Designing a minibinder against a Rieske domain-containing protein

The target is a Rieske domain-containing protein from unclassified Gammaproteobacteria.

Target sequence: MLNKDTTNGFIHLCSIEEISDPGSKEFSWEGMSWPMSFFVVRSGYSVYGYLNSCPHAGHPLNLQKDDFLTNDYSLIQCQSHGARFKISNGLCVFGPCVGAVLQSIPLGEVNGKISVEISDLKKAFNALI

Starting binder sequence: SYLDYLFGELGLNKYLTKKQKQEIKEIFKYLDLESKMETLELLSEYAAQGDEKNLMEFKYKVRDAYIEYGPNVQKPVREIIEEFKSR

Modelled complex:
Amino acid sequence: MLNKDTTNGFIHLCSIEEISDPGSKEFSWEGMSWPMSFFVVRSGYSVYGYLNSCPHAGHPLNLQKDDFLTNDYSLIQCQSHGARFKISNGLCVFGPCVGAVLQSIPLGEVNGKISVEISDLKKAFNALI
Amino acid sequence: SYLDYLFGELGLNKYLTKKQKQEIKEIFKYLDLESKMETLELLSEYAAQGDEKNLMEFKYKVRDAYIEYGPNVQKPVREIIEEFKSR
């Protein structure tokens, strides 16, 4: 999915205009034998990054690509067991793991272009394993 | 946890008991990311080949290194990984 030519720097994810407001978009980093999935949520001109692992059981949140929000777009939702999380901080506020927190990833944004540092992505993933 | 999810996705649940998976989780607290990933990769490769002998030998060597070195297990695990990659 993402080109690894910049493994010592930033990976460009997308422009903010490519994400509906509010909306979400899935990405994979393929630096390992299996893909490391993560996603971005847009709310206004704010963007938030999270690893695609539900704190309840560890599995991905989404059943369909890019589909991370409740139908009214107010919360992040895990589609397996219905856990729901605040967009801005990943805090679970409904479902089986209230109080648990999604693993966040710092994002960069310059001129509407969203990026992630490879070191930050690795650090976030390392915290889950 | 995400690691429990990965054990299933990598075909390791057939070969590792609940206790053995917990032992790996404890050891992983003291490993850098590259060592964690290479450990999982080796285990997964052996599972895919049906090579239970090498899978269990590798796992027991890593466990024994943790018993001996505790929190300082990073370097011994690196050495074990390199040994098994050379096989």
């Amino acid at each position: 999915m993402l080109n690894k030519d910049t493994t010592n720097g930033f990976i460009h994810l997308c422009s903010i205009e490519e994400i509906s407001d509010p909306g979400s978009k899935e990405f994979s980093w393929e630096g390992m034998s299996w893909p490391m999935s993560f996603f971005v949520v847009r709310s206004g001109y704010s963007v938030y990054g999270y690893l695609n692992s539900c704190p309840h059981a560890g599995h991905p949140l989404n059943l369909q690509k890019d589909d991370f929000l409740t139908n009214d777009y107010s919360l992040i939702q895990c589609q397996s067991h219905g856990a729901r999380f605040k967009i801005s901080n990943g805090l679970c506020v409904f479902g089986p793991c209230v109080g648990a927190v999604l693993q966040s990833i710092p994002l960069g944004e310059v001129n509407g272009k969203i990026s992630v540092e490879i070191s930050d992505l690795k650090k976030a993933f390392n915290a889950l394993i | 946890s995400y690691l429990d999810y990965l054990f299933g996705e990598l075909g390791l649940n057939k070969y590792l008991t609940k206790k053995q998976k917990q032992e790996i989780k404890e050891i992983f607290k003291y490993l850098d990311l590259e060592s964690k990933m290479e450990t999982l990769e080796l285990l997964s490769e052996y599972a895919a080949q049906g090579d239970e002998k090498n899978l269990m030998e590798f796992k027991y060597k890593v466990r024994d290194a943790y018993i001996e070195y505790g929190p300082n297990v990073q370097k011994p695990v690196r050495e074990i990984i390199e040994e098994f990659k050379s096989r």

All structures and binding outcomes here are predicted by computation, and none is measured in an experiment.

Round 1 makes K36->L + L40->I in the binder's third helix, and the predicted effect is negative. K36 hydrogen-bonds to both the side chain and the backbone of target N126. Leucine keeps a contact with target I129 but makes neither bond, while I40 meets target W34 as L40 does. Binder Y2 also shifts, gaining a hydrogen bond to target W34 and leaving target S53 and I129. The lost lysine bonds are a plausible cause, though the two replacements cannot be separated.

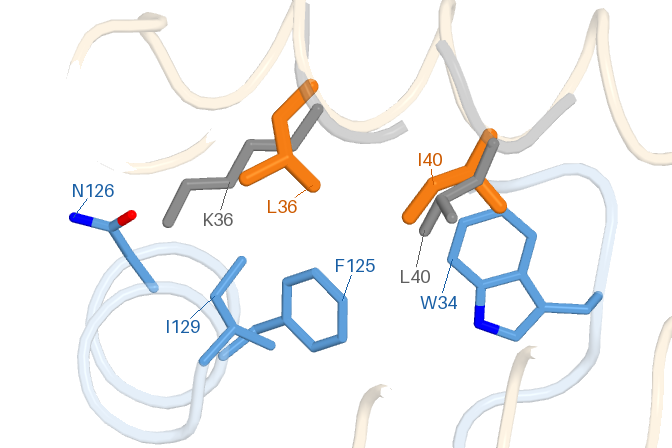
K36->L + L40->I beside target W34, N126 and I129, with old side chains gray, new ones orange and target residues blue. Here and below, any dashes link polar atoms that lie close in one sampled model; only those that persist from model to model count as bonds in the text.

Round 2 returns to the starting design with L6->Y, in the first helix, and has a negative predicted effect. Leucine lies against target W34, and tyrosine keeps that contact while adding a hydrogen bond to it. The bond apparently does not make up for exchanging leucine's shape for a larger, flat ring.

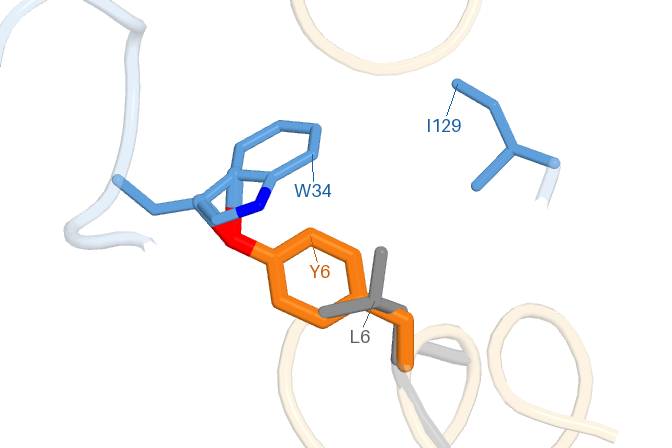
L6->Y beside target W34 and I129.

In round 3, the predicted effect of Y60->K is neutral. Neither side chain at this fourth-helix position keeps contact with the target, so the new charge has no evident partner there. Neutral replacements, like negative ones, are not carried forward.

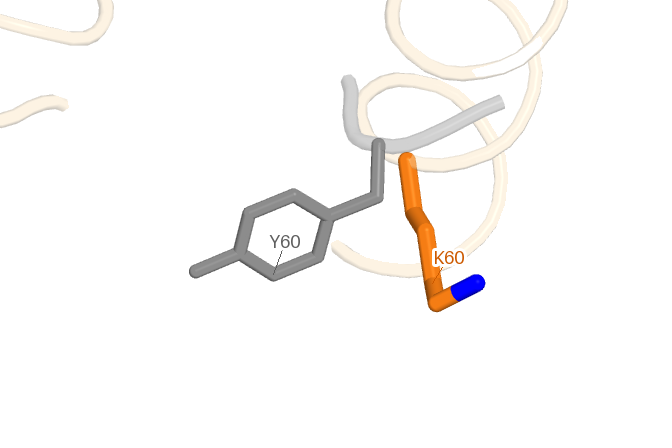
Y60->K, with no target residue near enough to draw.

Round 4 combines S1->D + I67->K + I80->L, again with a neutral predicted effect. The binder's first residue only grazes target A57 and G58, whether it is serine or aspartate. Positions 67 and 80, in the fourth and fifth helices, stay out of the interface.

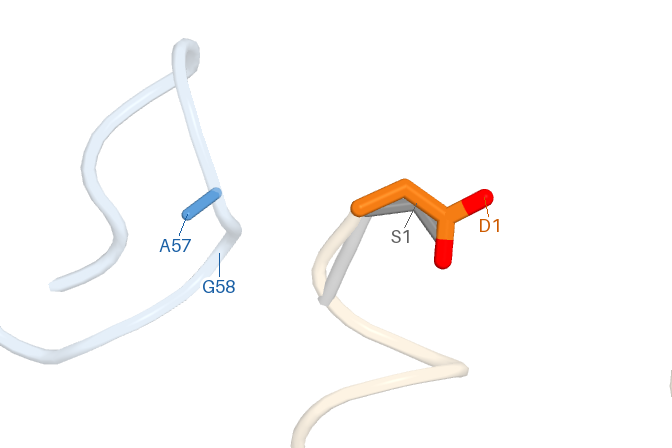
S1->D beside target A57 and G58.

Round 5 puts L3->N + L6->S + L10->K into the first helix. The predicted effect is strongly negative. Originally L6 and L10 both rest on target W34, and L3 brushes target L128 and I129. With all three made polar, the binder can no longer be placed reliably on the target. Losing the hydrophobic cover for the tryptophan is a likely reason, but no single replacement can be blamed.

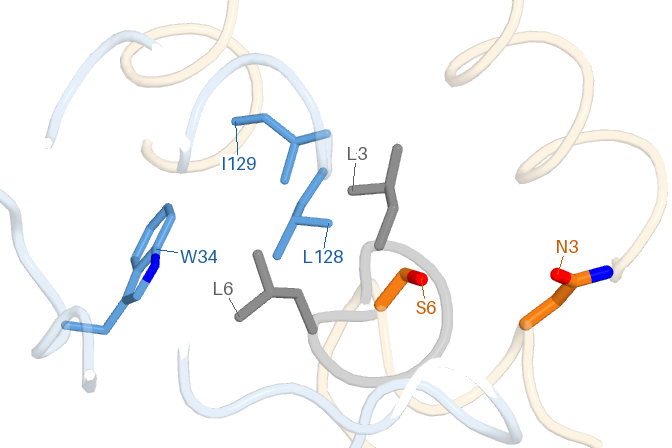
L6->S and L3->N laid onto the earlier design's pose, near target W34, L128 and I129.

For E34->P in round 6, the predicted effect is neutral. This position shares the third helix with several interface residues but has no lasting target contact before or after. Proline often disrupts helices, and may be tolerated here because it sits near the start of one.

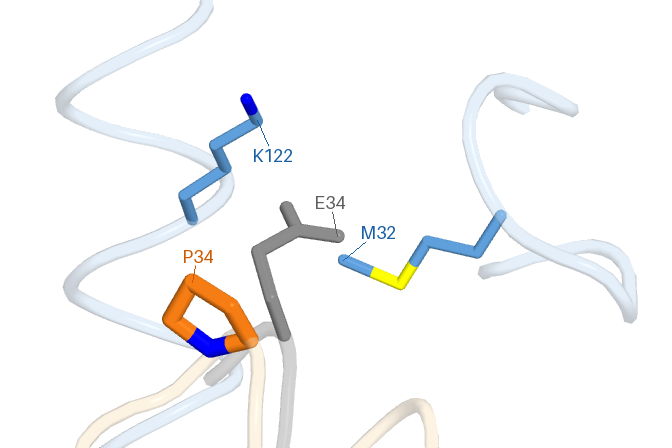
E34->P with target M32 and K122.

Round 7 tries K36->H, with a strongly negative predicted effect. Histidine still touches target I129 and hydrogen-bonds to the side chain of target N126, but the bond to that residue's backbone is gone. This lone replacement suggests that the site needs lysine's reach and charged amino group, which the shorter, mostly uncharged histidine lacks.

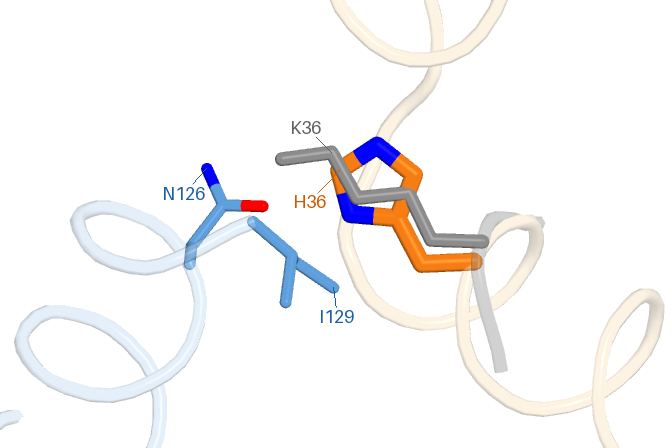
K36->H beside target N126 and I129.

Round 8 pairs S1->L + L33->K, and the predicted effect is strongly negative. L33 sits among target M32, K122, F125 and N126, whereas S1 is peripheral. The variant has no dependable bound arrangement to inspect. A lysine would plausibly be unwelcome between hydrophobic side chains and the like charge of target K122, although it is not tested alone.

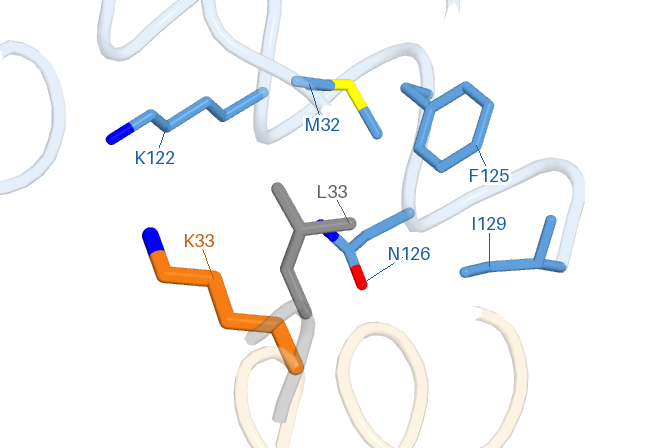
L33->K among target M32, K122, F125 and N126.

In round 9, L6->W has a negative predicted effect. The new tryptophan touches target W34, as leucine does, so the contacts alone do not explain the loss. Taken with the tyrosine result, it suggests that an aromatic ring fits here less well than leucine.

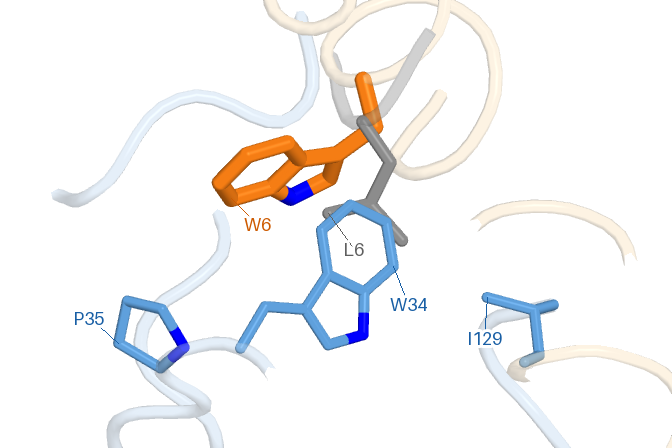
L6->W beside target W34, P35 and I129.

Round 10 makes S1->V + L6->V + M37->W, and its predicted effect is negative. V1 settles against target P55, A57 and G58, and V6 still reaches target W34. In the third helix, M37 contacts target M32, W34 and F125, while W37 keeps only W34 of these and adds target M36. The shorter side chain at position 6 or the bulkier one at 37 could each be responsible.

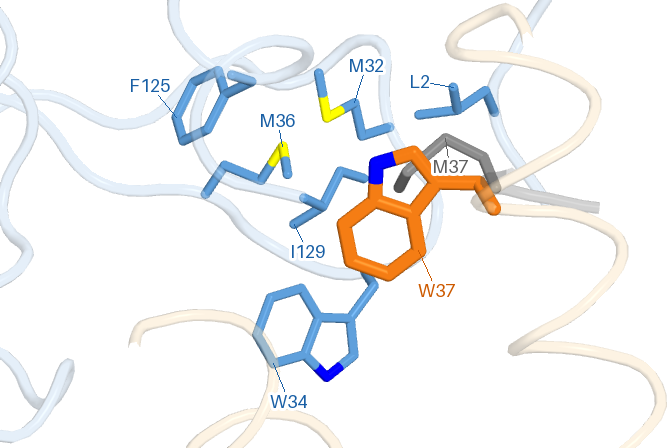
M37->W among target M32, W34, M36 and F125.

Round 11 tries M37->I. The predicted effect is positive, and this becomes the best design so far. Isoleucine keeps target M32 and F125 and gives up W34, while binder E41 gains a hydrogen bond to the backbone of target S33. A compact, branched side chain may fit this hydrophobic patch in a way that seats the next helical turn better.

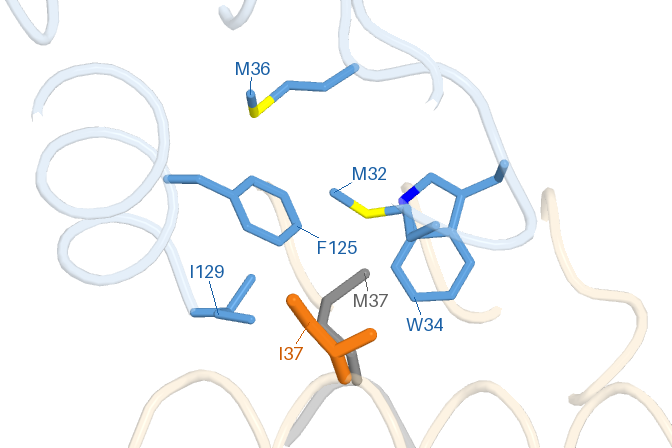
M37->I among target M32, W34 and F125.

Round 12 adds Y5->M to that design, with a negative predicted effect. From the first helix, the tyrosine spans G58, H59 and P60 in a target loop. Methionine reaches only H59, which suggests that a broad ring covers this loop better than a narrow, flexible chain.

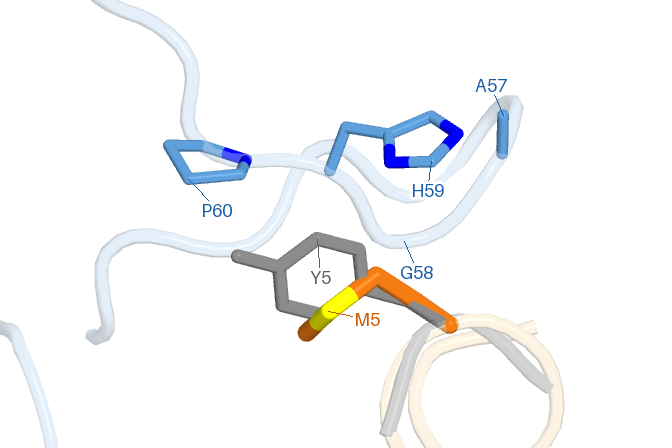
Y5->M beside target G58, H59 and P60.

For L3->M + Q20->D in round 13, the predicted effect is positive, and both are carried forward. M3 rests against target I129, as L3 does in the preceding design, and position 20 in the second helix stays off the target. Binder K36 gains a hydrogen bond to the backbone of target I129. A small adjustment around the end of the target chain may account for the gain, but neither replacement can be credited alone.

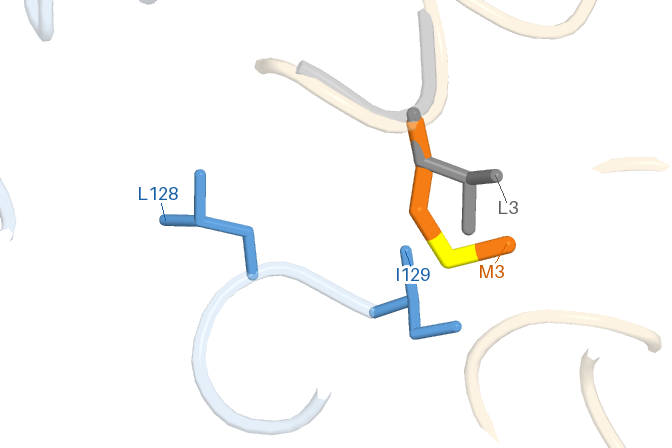
L3->M beside target L128 and I129.

Round 14 introduces G8->P + T17->S + K59->F. The predicted effect is positive, so all three join the best design so far. They lie in the first helix, a loop and the fourth helix, and none has a persistent target contact before or after. Elsewhere, binder Y2 gains a hydrogen bond to target W34 and trades target S53 for M36. Binder L33 reaches target I129, and binder E41 loses its bond to the side chain of target S33. The benefit is presumably indirect, perhaps through the arrangement of the binder's helices.

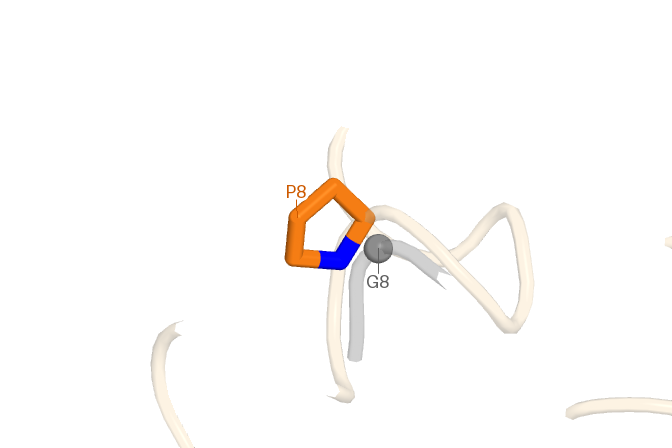
G8->P, with no target residue near enough to draw.

In round 15, Y5->R + E41->L has a negative predicted effect. Arginine hydrogen-bonds to the backbone of target G58 and still touches H59, but leaves P60. L41 keeps target W34 but loses target S33, including the backbone bond that a hydrocarbon side chain cannot make. Nearby contacts shift too, with binder I37 leaving target F125 for W34. Either replacement could contribute to the loss.

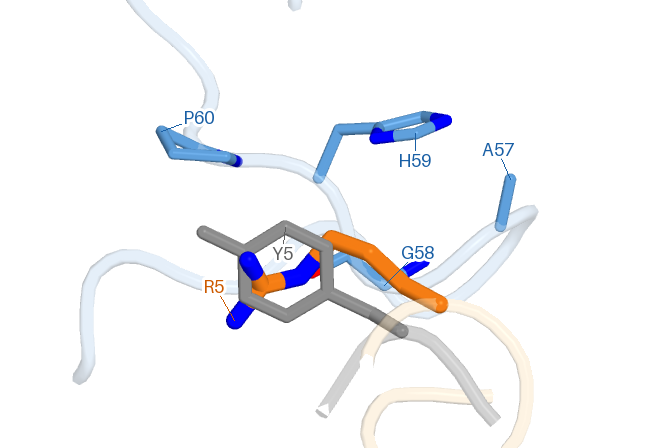
Y5->R beside target G58, H59 and P60.

The predicted effect of L33->Y in round 16 is neutral. Tyrosine meets the same target residues as leucine, namely K122, F125, N126 and I129, and binder I37 picks up target W34 and I129. The site seems to have room for an uncharged ring, but the added contacts bring no clear benefit, so leucine stays.

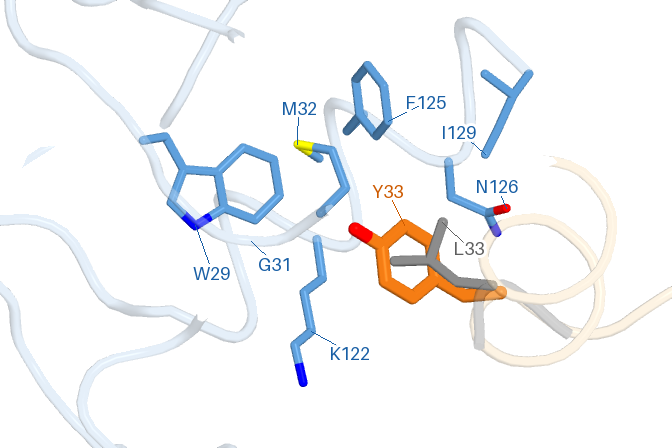
L33->Y among target K122, F125, N126 and I129.

Round 17 makes S1->G + I37->L + L40->M, with a strongly negative predicted effect. G1 remains at the fringe, L37 adds target W34 to M32 and F125, and M40 still meets target W34. However, binder E41 loses its bond to the target S33 backbone and its contact with target W34, and binder Y2 moves from target M36 back to S53. These conservative-looking replacements may together disturb the seating of the helices, though their shares are unknown.

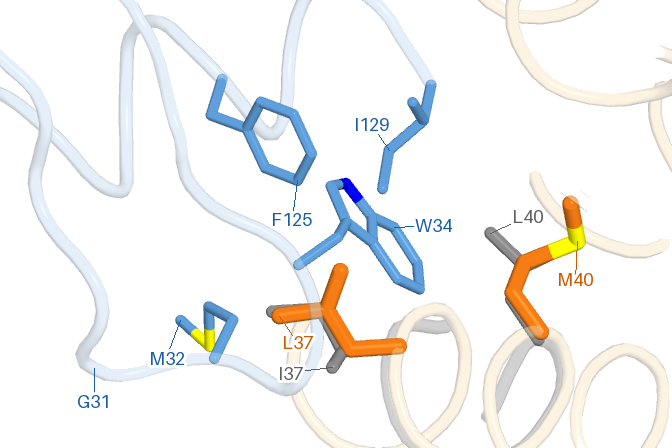
I37->L + L40->M beside target M32, W34 and F125.

The best design overall comes from round 14 and carries L3->M + G8->P + T17->S + Q20->D + M37->I + K59->F. Relative to the start, the predicted effect is strongly positive, and the interface is modelled with confidence.

Final binder sequence: SYMDYLFPELGLNKYLSKKDKQEIKEIFKYLDLESKIETLELLSEYAAQGDEKNLMEFFYKVRDAYIEYGPNVQKPVREIIEEFKSR

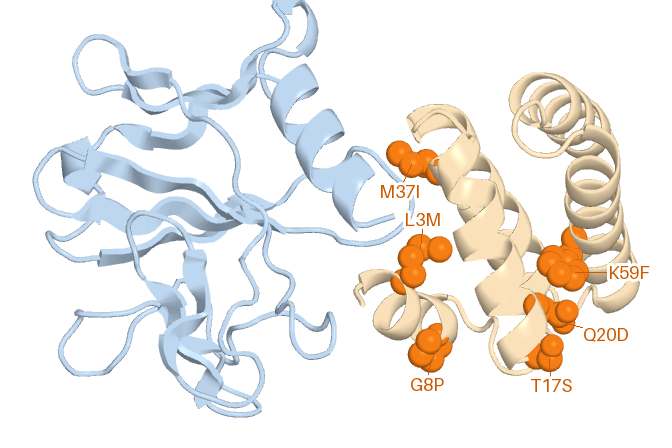
The final complex, with the target pale blue, the binder pale orange and side chains that differ from the start as orange spheres.

The predictions favor a binder whose first and third helices cover target W34, F125 and I129 with well-fitted hydrophobic side chains. Leucines at binder positions 6, 10 and 40 surround target W34, and binder Y2 hydrogen-bonds to it while touching target M36, F125, L128 and I129. Binder position 37 does best with isoleucine against target M32 and F125, position 33 accepts leucine or tyrosine, and position 5 favors tyrosine across target G58 to P60. Binder M3 and F28 add cover for target I129.

The favored polar anchors are binder K36, bonded to target N126 and the I129 backbone, and binder E41, bonded to the target S33 backbone. Single replacements argue against aromatic rings at binder position 6, methionine at 5 and especially histidine at 36. Combined replacements warn, less specifically, against making the first helix's leucines polar, putting a positive charge at 33, changing I37 and L40 together, or exchanging either polar anchor for leucine.